Student: A tryptophan in a loop near the target's C-terminus stands out in an otherwise largely helical site. The target is the phosphate-specific transport system accessory protein PhoU from Pseudonocardiaceae, and the binder is a nanobody.

Target sequence: MRTSYHEQLDRLVTRLLRTSRLVADMMDRAGTALVEADGELAREVIADGATLERVKTEAEGHAHAILALQSPVATDLRVVLAAIHAVGDLDRMGRLAIHVAEAVQRRYPARVVPHVLVPRFVEMGRIAVWLAVMAGQAVQSRDAVLARTLISVDDDMDDLHRTLFTVIDYQNWAHGTTKAVDAALLSRYYERFADHAVSLAKQTTFVVTGCPKWTDVVPAQGGARIA

Starting nanobody: EVQLVESGGRLVRTGGSLRLSCAASGRTSDIFLMGWFRQAPGKEREVVAAIYWTSGFTWHADFVKGRFTISRDNAKNTVYLQMNSLKPEDTAVYYCAAELFDRKDVPIENYWGQGTQVTVSS

Predicted starting complex, target first:
């Protein structure tokens, strides 16, 4: 039986929310693997790439089917196109989480990040996971206030990324070039992950009902907003 | 498939402290988020604090800034809300909530406790 057009749009948005949870979980486990030097957890995150590819393909296929069979115009076309862009952002976020996990696996059993940087990567992980969860919620709820909050939190991620180079550039950097390069690349993965979460949140044209609004919380752990 | 049982709500004076508990039972291996919501009479339910289950990362609403702290005990599948410097506007029914996520099939399921009353007197 053919499903109504609005039911198809609601199902597509639900796919995006579920994918945002997968990506948030992938990044949380990748970040945990990084700070704990956990090669087994890193391997699990890399294996989730198969699930990420499946849910990406299903969402793209669903969006294409709506375009082909329902002939959406005006506002409805914008919703379907926004969903295609959101799938792209989520796919890139999941792949960035995999890159973090791959860095852990390449160095295992050795640590990638030296102890001096662990608190920084813990905080970057906390921000990244929060951004992924809230970006999915912002898409679902069309909450423009939440989208502006995510932009502010992304500034905190940008600051953590930028100030890392001060730590690496100190004359007293005792951990060698490989660890400095790894830390810079990892920090860039977190910063790009956050950028894609903000891009996803800006797709505020979607509406879904019935879920708890996790959107009123902000990252506060670890002190100030790293100002 | 998950049951959430809150406890610890009672009457306290302004400036007092209180600790809420929420024990989860059943299919707890898929817990993704747990947290606390509250609903004052005539108002919408609002999130107070949340904890990301795998890493233990926490988030708190701005209106509880510095006064409330969410924490967990993984061995007991229990989440806590430590409430300090309580104000009359904190008077509400407090609900535990859990969001479950299964990486294999990617479904999202939400569960609620029955709620526990917190009353802050002037």
């Amino acid at each position: 039986m053919r499903t109504s057009y609005h039911e198809q749009l609601d199902r597509l948005v639900t796919r995006l929310l579920r994918t945002s949870r997968l990506v948030a979980d992938m990044m949380d486990r990748a970040g945990t693997a990084l700070v704990e030097a956990d090669g087994e957890l890193a391997r699990e995150v890399i294996a989730d790439g198969a699930t990420l590819e499946r849910v990406k393909t299903e969402a793209e296929g669903h969006a294409h089917a709506i375009l082909a069979l329902q002939s959406p115009v005006a506002t409805d076309l914008r919703v379907v196109l926004a969903a295609i862009h959101a799938v792209g952002d989520l796919d890139r976020m999941g792949r960035l989480a995999i890159h973090v996990a791959e860095a852990v696996q390449r160095r295992y059993p050795a640590r990638v990040v030296p102890h001096v940087l662990v608190p920084r990567f813990v905080e970057m992980g906390r921000i990244a996971v929060w951004l992924a969860v809230m970006a999915g919620q912002a898409v679902q709820s069309r909450d423009a206030v939440l989208a502006r909050t995510l932009i502010s939190v992304d500034d905190d991620m940008d600051d953590l990324h930028r100030t890392l180079f001060t730590v690496i550039d100190y004359q007293n950097w005792a951990h060698g070039t490989t660890k400095a390069v790894d830390a810079a690349l990892l920090s860039r993965y977190y910063e790009r992950f956050a950028d894609h979460a903000v891009s996803l949140a800006k797709q505020t044209t979607f509406v879904v009902t019935g879920c708890p609004k996790w959107t009123d919380v902000v990252p506060a752990q670890g002190g100030a907003r790293i100002a | 498939e998950v049951q959430l049982v809150e406890s610890g709500g009672r009457l306290v004076r302004t400036g007092g402290s209180l600790r809420l508990s929420c024990a989860a039972s059943g299919r707890t291996s898929d817990i993704f988020l747990m947290g606390w919501f509250r609903q004052a009479p005539g108002k919408e339910r609002e999130v107070v604090a949340a904890i990301y289950w795998t890493s233990g990362f926490t988030w708190h609403a701005d209106f509880v800034k510095g006064r409330f702290t969410i924490s967990r005990d993984n061995a007991k599948n229990t989440v806590y809300l430590q409430m300090n410097s309580l104000k009359p506007e904190d008077t509400a029914v407090y609900y535990c909530a859990a969001e479950l996520f299964d990486r294999k099939d990617v479904p999202i399921e939400n569960y609620w406790g029955q709620g526990t009353q917190v009353t802050v007197s002037s």

Tutor: Each complex of target and binder is modeled, so the structures and the binding outcomes are predictions rather than measurements. Residues are numbered sequentially along each chain, with no antibody numbering scheme. Each mutant is made from the best design so far and compared with it.

Student: How does F57R, in CDR2, fare?

Tutor: It is strongly disfavored by the calculation. The binder's Phe57 lies against the target's Gly125, Arg126 and Val129, while the mutant has no reliable placement. Arginine removes a flat hydrophobic ring and could bring positive charge close to Arg126, and either might hurt.

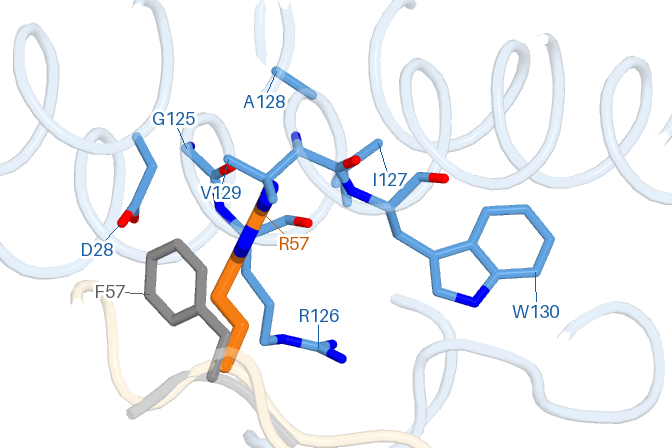
F57R laid onto the earlier pose, with the old side chain gray, the new one orange and target residues, including Gly125, Arg126 and Val129, blue. Here and below, any dashes link polar atoms that lie close in one sampled model; some don't hold up in repeat predictions, and the text doesn't count them.

Student: What about E99I, in CDR3?

Tutor: That mutant underperforms badly in silico. The binder's Glu99 rests against the target's Arg21 and forms a salt bridge with it. Isoleucine cannot pair with that charge, which may be why the model finds no convincing complex.

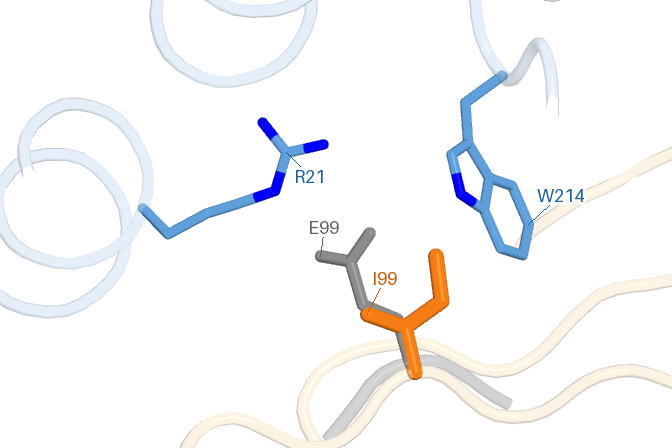
E99I laid onto the earlier pose, with the target's Arg21 and Trp214.

Student: And Y52H, in CDR2?

Tutor: It is less likely to bind, by the model. The binder's Tyr52 hydrogen-bonds to the backbone of the target's Asp25 and packs against Asp28 and Val129. With histidine the pose is uncertain; perhaps the smaller ring cannot span those contacts.

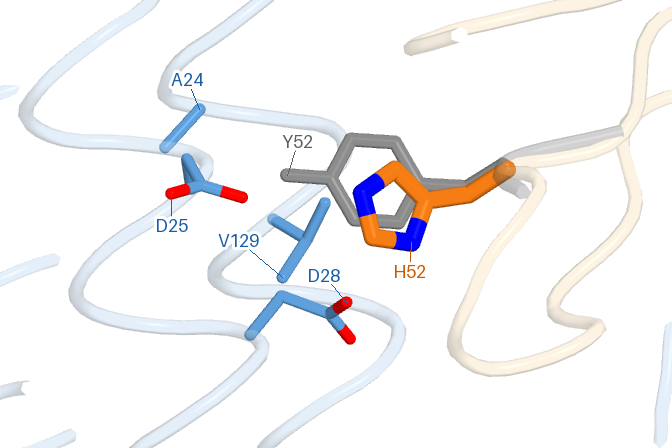
Y52H laid onto the earlier pose, with the target's Asp25, Asp28 and Val129.

Student: R103E reverses a charge in CDR3. What happens?

Tutor: The calculation disfavors it heavily. The binder's Arg103 makes a salt bridge with the target's Asp25, while lying against the like-charged Arg29. Glutamate might seem a better neighbor for Arg29, but no dependable pose emerges. Trading attraction to Asp25 for repulsion probably costs more than it gains.

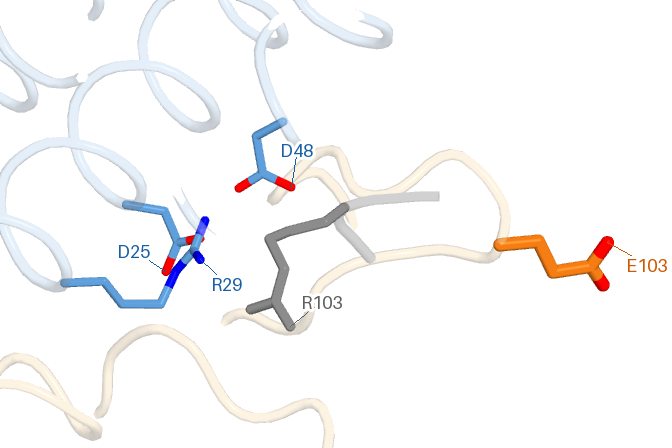
R103E laid onto the earlier pose, with the target's Asp25, Arg29 and Asp48.

Student: What does G35M do in CDR1?

Tutor: It underperforms in silico, so the starting design remains the best design so far. The binder's Gly35 has no consistent contact with the target, and the mutant cannot be placed with confidence. Contacts don't explain this, though a side chain may crowd a spot where glycine had none.

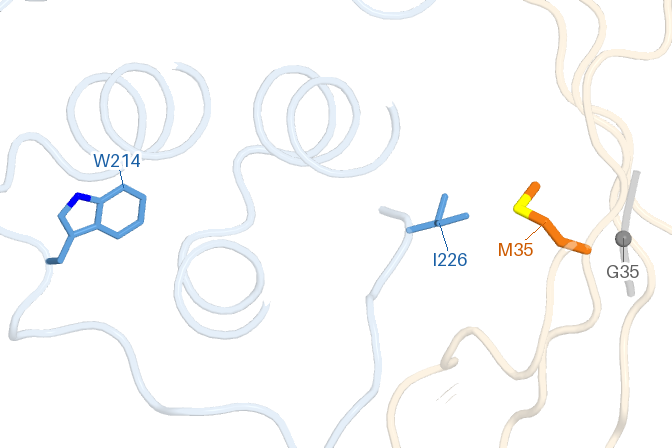
G35M with the target's Trp214 and Ile226.

Student: How about I108V, in CDR3?

Tutor: This replacement is strongly favored by the calculation and is carried forward. The binder's Ile108 touches the target's Leu17, Arg18 and Arg21, and valine keeps Leu17 and Arg18. Elsewhere, the binder's Ala97 gains packing against the target's loop tryptophan, Trp214, while its Phe32 and Glu99 stop packing against the target's Asp25 and Arg21, respectively. The Glu99 salt bridge survives. A side chain shorter by one carbon may let the nanobody settle more comfortably, although the contacts hardly account for so large a gain.

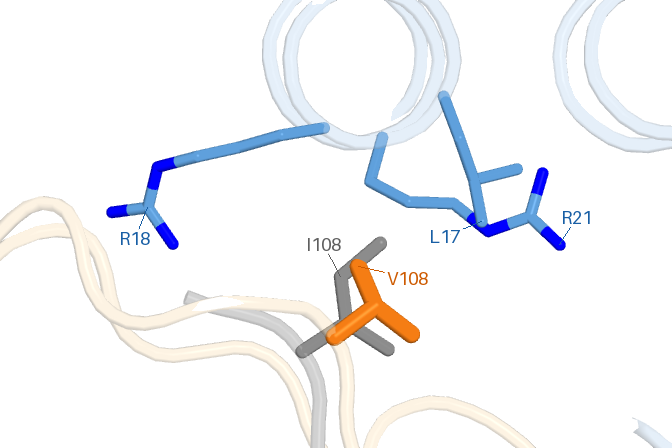
I108V with the target's Leu17, Arg18 and Arg21.

Student: What is the prediction for E99D?

Tutor: By the model, it is far less likely to bind. In the best design so far, the binder's Glu99 pairs with the target's Arg21 and hydrogen-bonds to its Trp214. Aspartate keeps the charge but is shorter, and it yields no trustworthy pose. Together with E99I, this suggests that both charge and reach matter.

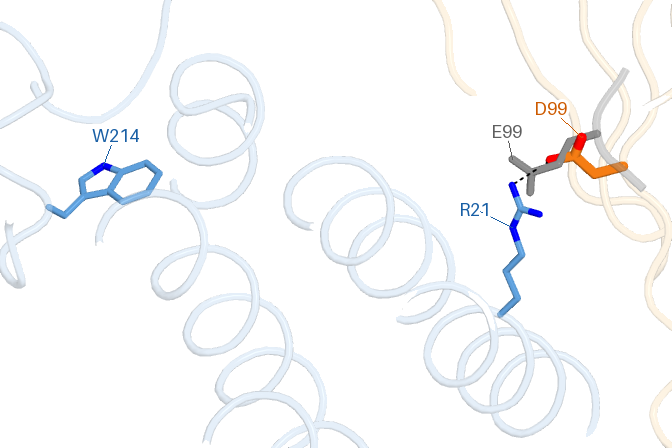
E99D with the target's Arg21 and Trp214.

Student: And S55N, in CDR2?

Tutor: It underperforms by a wide margin in silico. The binder's Ser55 hydrogen-bonds to the target's Asp28, whereas asparagine leans on Arg126 and the pose moves. The binder's Phe101 and Val108 pick up packing with the target's Asp25 and Arg21, but its framework residues Phe37 and Val47 lose contacts along the target's loop from Pro212 to Trp214. The small hydroxyl may help keep the whole nanobody aligned.

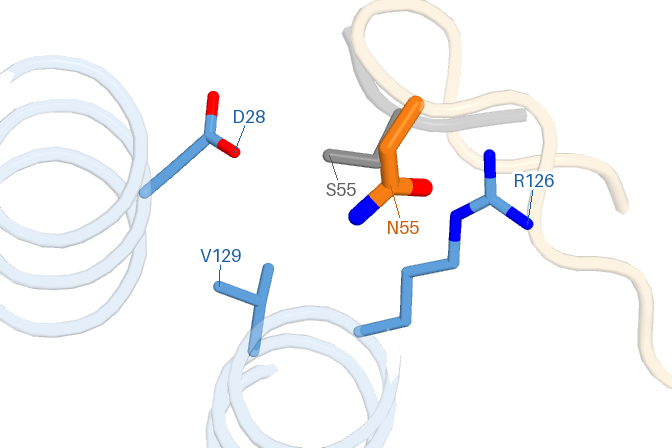
S55N with the old binder laid onto the new pose, beside the target's Asp28, Arg126 and Val129.

Student: What comes of Y52R?

Tutor: It is sharply disfavored by the calculation. The binder's Tyr52 now rests on the target's Asp28 and Val129, and with arginine the model settles on no clear arrangement. A nearby aspartate does not guarantee a useful salt bridge. Since histidine also loses, tyrosine's particular size and shape seem important.

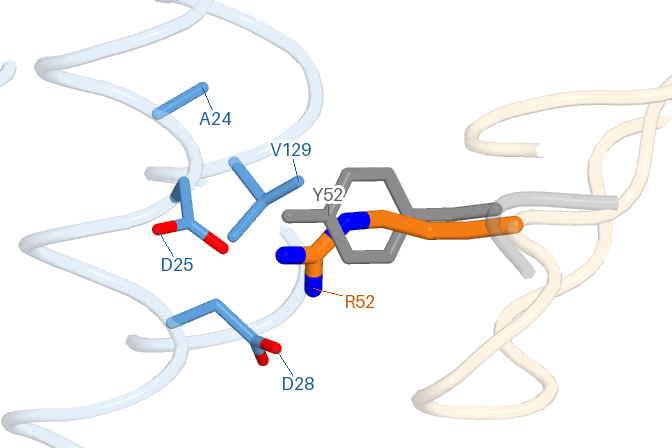
Y52R laid onto the earlier pose, with the target's Asp25, Asp28 and Val129.

Student: How does F32W, in CDR1, compare?

Tutor: The model makes it much less likely to bind. The binder's Phe32 sits against the target's Arg21 and Val133, and the mutant has no well-defined pose. Tryptophan is still aromatic, but its larger ring system may not fit against these helices.

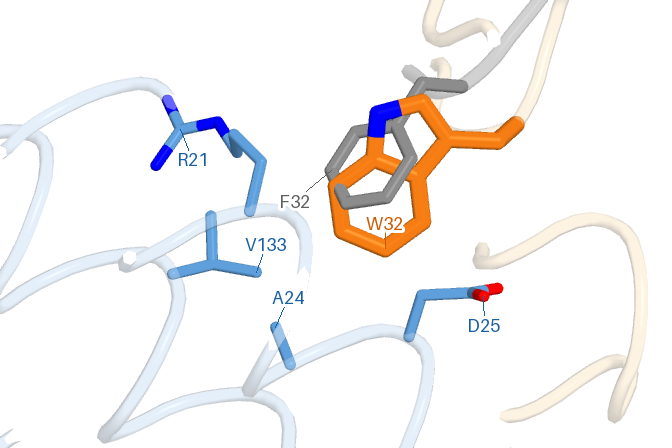
F32W with the target's Arg21, Ala24, Asp25 and Val133.

Student: What about G35A?

Tutor: It underperforms severely in silico. The binder's Gly35 now just grazes the target's Trp214, and alanine leaves the placement unresolved. Both side chains tried here lose, so glycine may leave room for the tryptophan or suit the nanobody's own fold. Alanine and methionine are compared with different designs, so their losses don't rank one against the other.

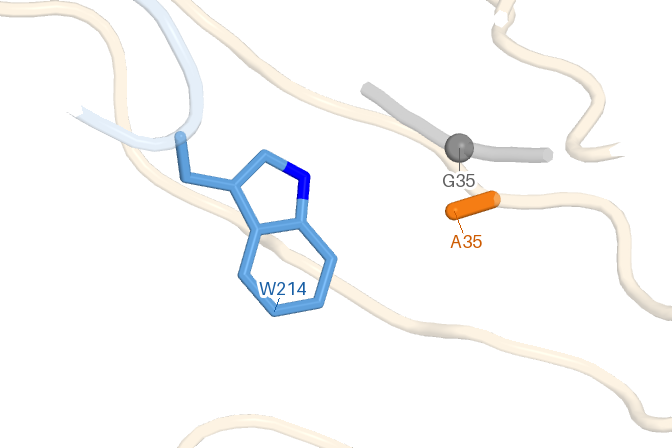
G35A with the target's Trp214.

Student: And T58E, in CDR2?

Tutor: It outperforms the best design so far in silico and is kept alongside I108V. Both threonine and glutamate only brush the target's Val218, Pro219 and Ala220, so the contacts leave the gain unexplained.

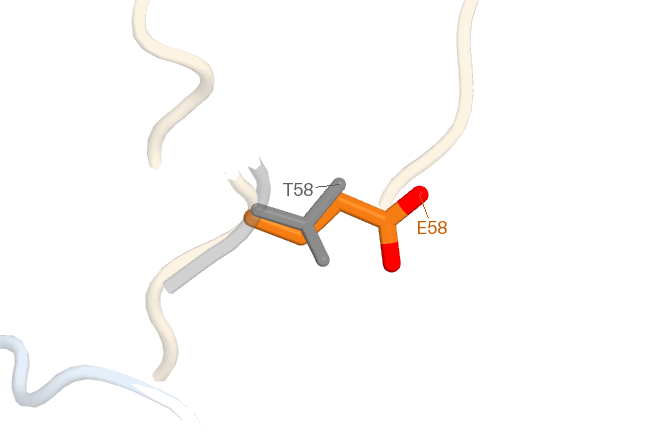
T58E, with no target residue close enough to be drawn.

Student: What happens with F57N?

Tutor: The calculation strongly disfavors it. The binder's Phe57 covers the target's Arg126 and Val129; asparagine gives that up for a hydrogen bond to Asp28. The binder's Val47 also loses the target's Trp214, and its Trp59 loses the target's Val218 and Pro219. With arginine losing here too, the missing ring is the likeliest common cause, and a new hydrogen bond appears not to compensate.

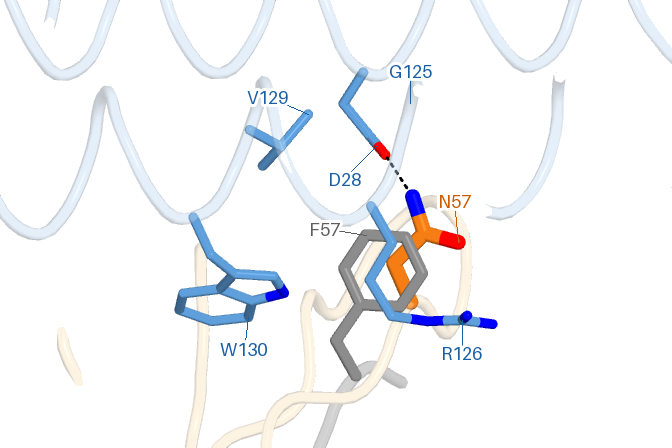
F57N with the target's Asp28, Arg126 and Val129.

Student: How does P107T, in CDR3, turn out?

Tutor: It is more likely to bind, by the model, and joins the best design so far. Proline and threonine alike make only glancing contact with the target's Arg18. Next door, the binder's Val108 exchanges packing with the target's Leu17 for Arg21. Removing proline's backbone constraint may let CDR3 adjust against the helix.

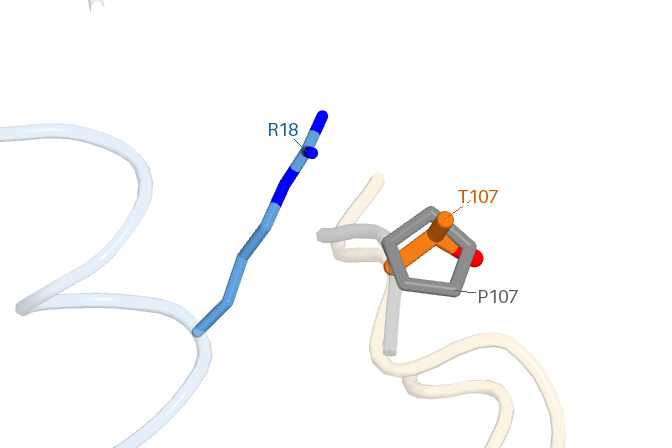
P107T with the target's Arg18.

Student: What does E58P do?

Tutor: It greatly underperforms in silico. By now the backbone of the binder's Glu58 hydrogen-bonds to the backbone of the target's Ala220. Proline retains that bond and adds packing there, but the binder's Tyr52 loses the target's Asp28, and its Phe57 loses the target's Val129. A rigid proline may distort CDR2 enough to displace those aromatic neighbors.

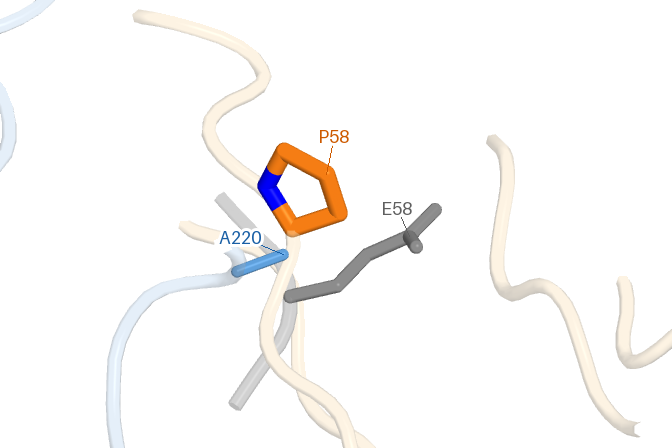
E58P with the target's Ala220.

Student: And A97T, at the base of CDR3?

Tutor: The calculation rates it about the same, so alanine stays. The binder's Ala97 touches the target's Trp214, while threonine makes no lasting contact. That bit of packing seems dispensable, which also cautions against crediting it for the gain from I108V.

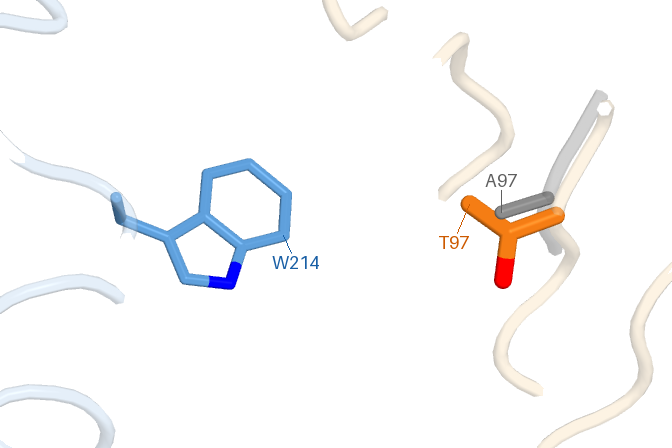
A97T with the target's Trp214.

Student: How about M34V, in CDR1?

Tutor: It performs about equally in silico, and methionine is retained. The binder's Met34 skims the target's Trp214, whereas valine has no regular contact. The nanobody repositions: its Val106 gains the target's Leu22, its Leu33 loses the target's Trp214, and its Phe37 loses the target's Pro212 and Lys213. The gain on the helix may offset the losses on the loop.

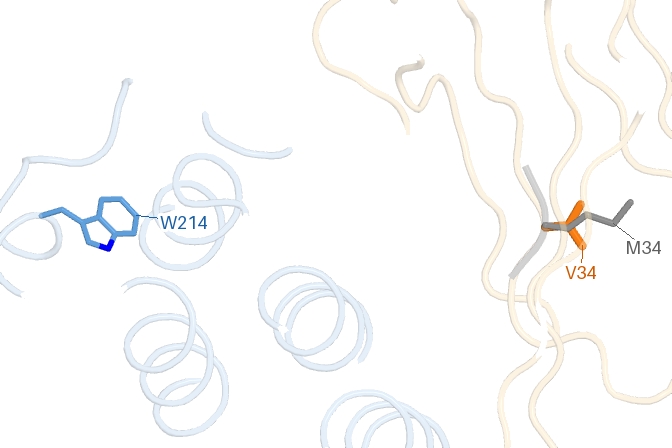
M34V with the target's Trp214.

Student: Which design is best overall?

Tutor: The one carrying I108V, T58E and P107T. It far outperforms the starting design in silico, and its interface is predicted with confidence.

Final nanobody: EVQLVESGGRLVRTGGSLRLSCAASGRTSDIFLMGWFRQAPGKEREVVAAIYWTSGFEWHADFVKGRFTISRDNAKNTVYLQMNSLKPEDTAVYYCAAELFDRKDVTVENYWGQGTQVTVSS

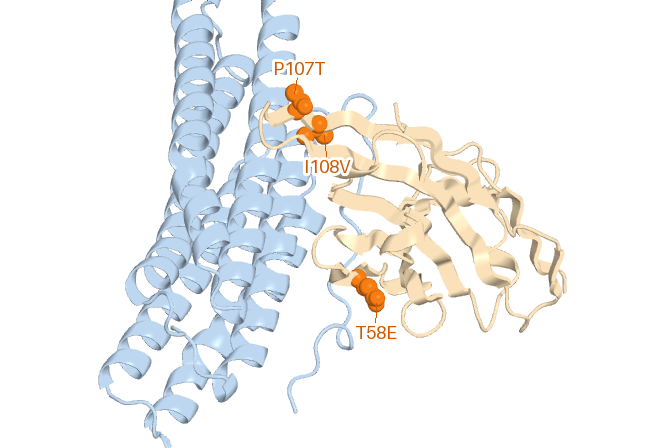
The whole final complex, with the target pale blue, the binder pale orange and the side chains that differ from the start as orange spheres.

Student: So what does this target want from a binder?

Tutor: On the charged helix, the predictions favor partners with the appropriate charge and length: the binder's Glu99 for the target's Arg21, its Arg103 for Asp25, and its small Ser55 hydroxyl for Asp28. They also favor aromatic rings of particular sizes, with the binder's Phe32 against the target's Arg21 and Val133, and its Tyr52 and Phe57 around the target's Val129.

The target's loop is held in the model by the binder's Leu33, Phe37, Val47 and Ala50 around Trp214, and by backbone hydrogen bonds from the binder's Glu58 and His60. The binder's Trp59 bridges helix and loop. Of these positions only 58 is varied, so the others' importance rests on contacts alone.

At the margins of the binder's interface, the predictions favor valine over isoleucine at 108, threonine over proline at 107, and glutamate at 58, while valine at 34 and threonine at 97 make little difference. They argue against adding a side chain at Gly35, enlarging Phe32 or Ser55, putting proline at 58, shortening or neutralizing Glu99, reversing the charge of Arg103, or exchanging Tyr52 and Phe57 for more polar or charged residues.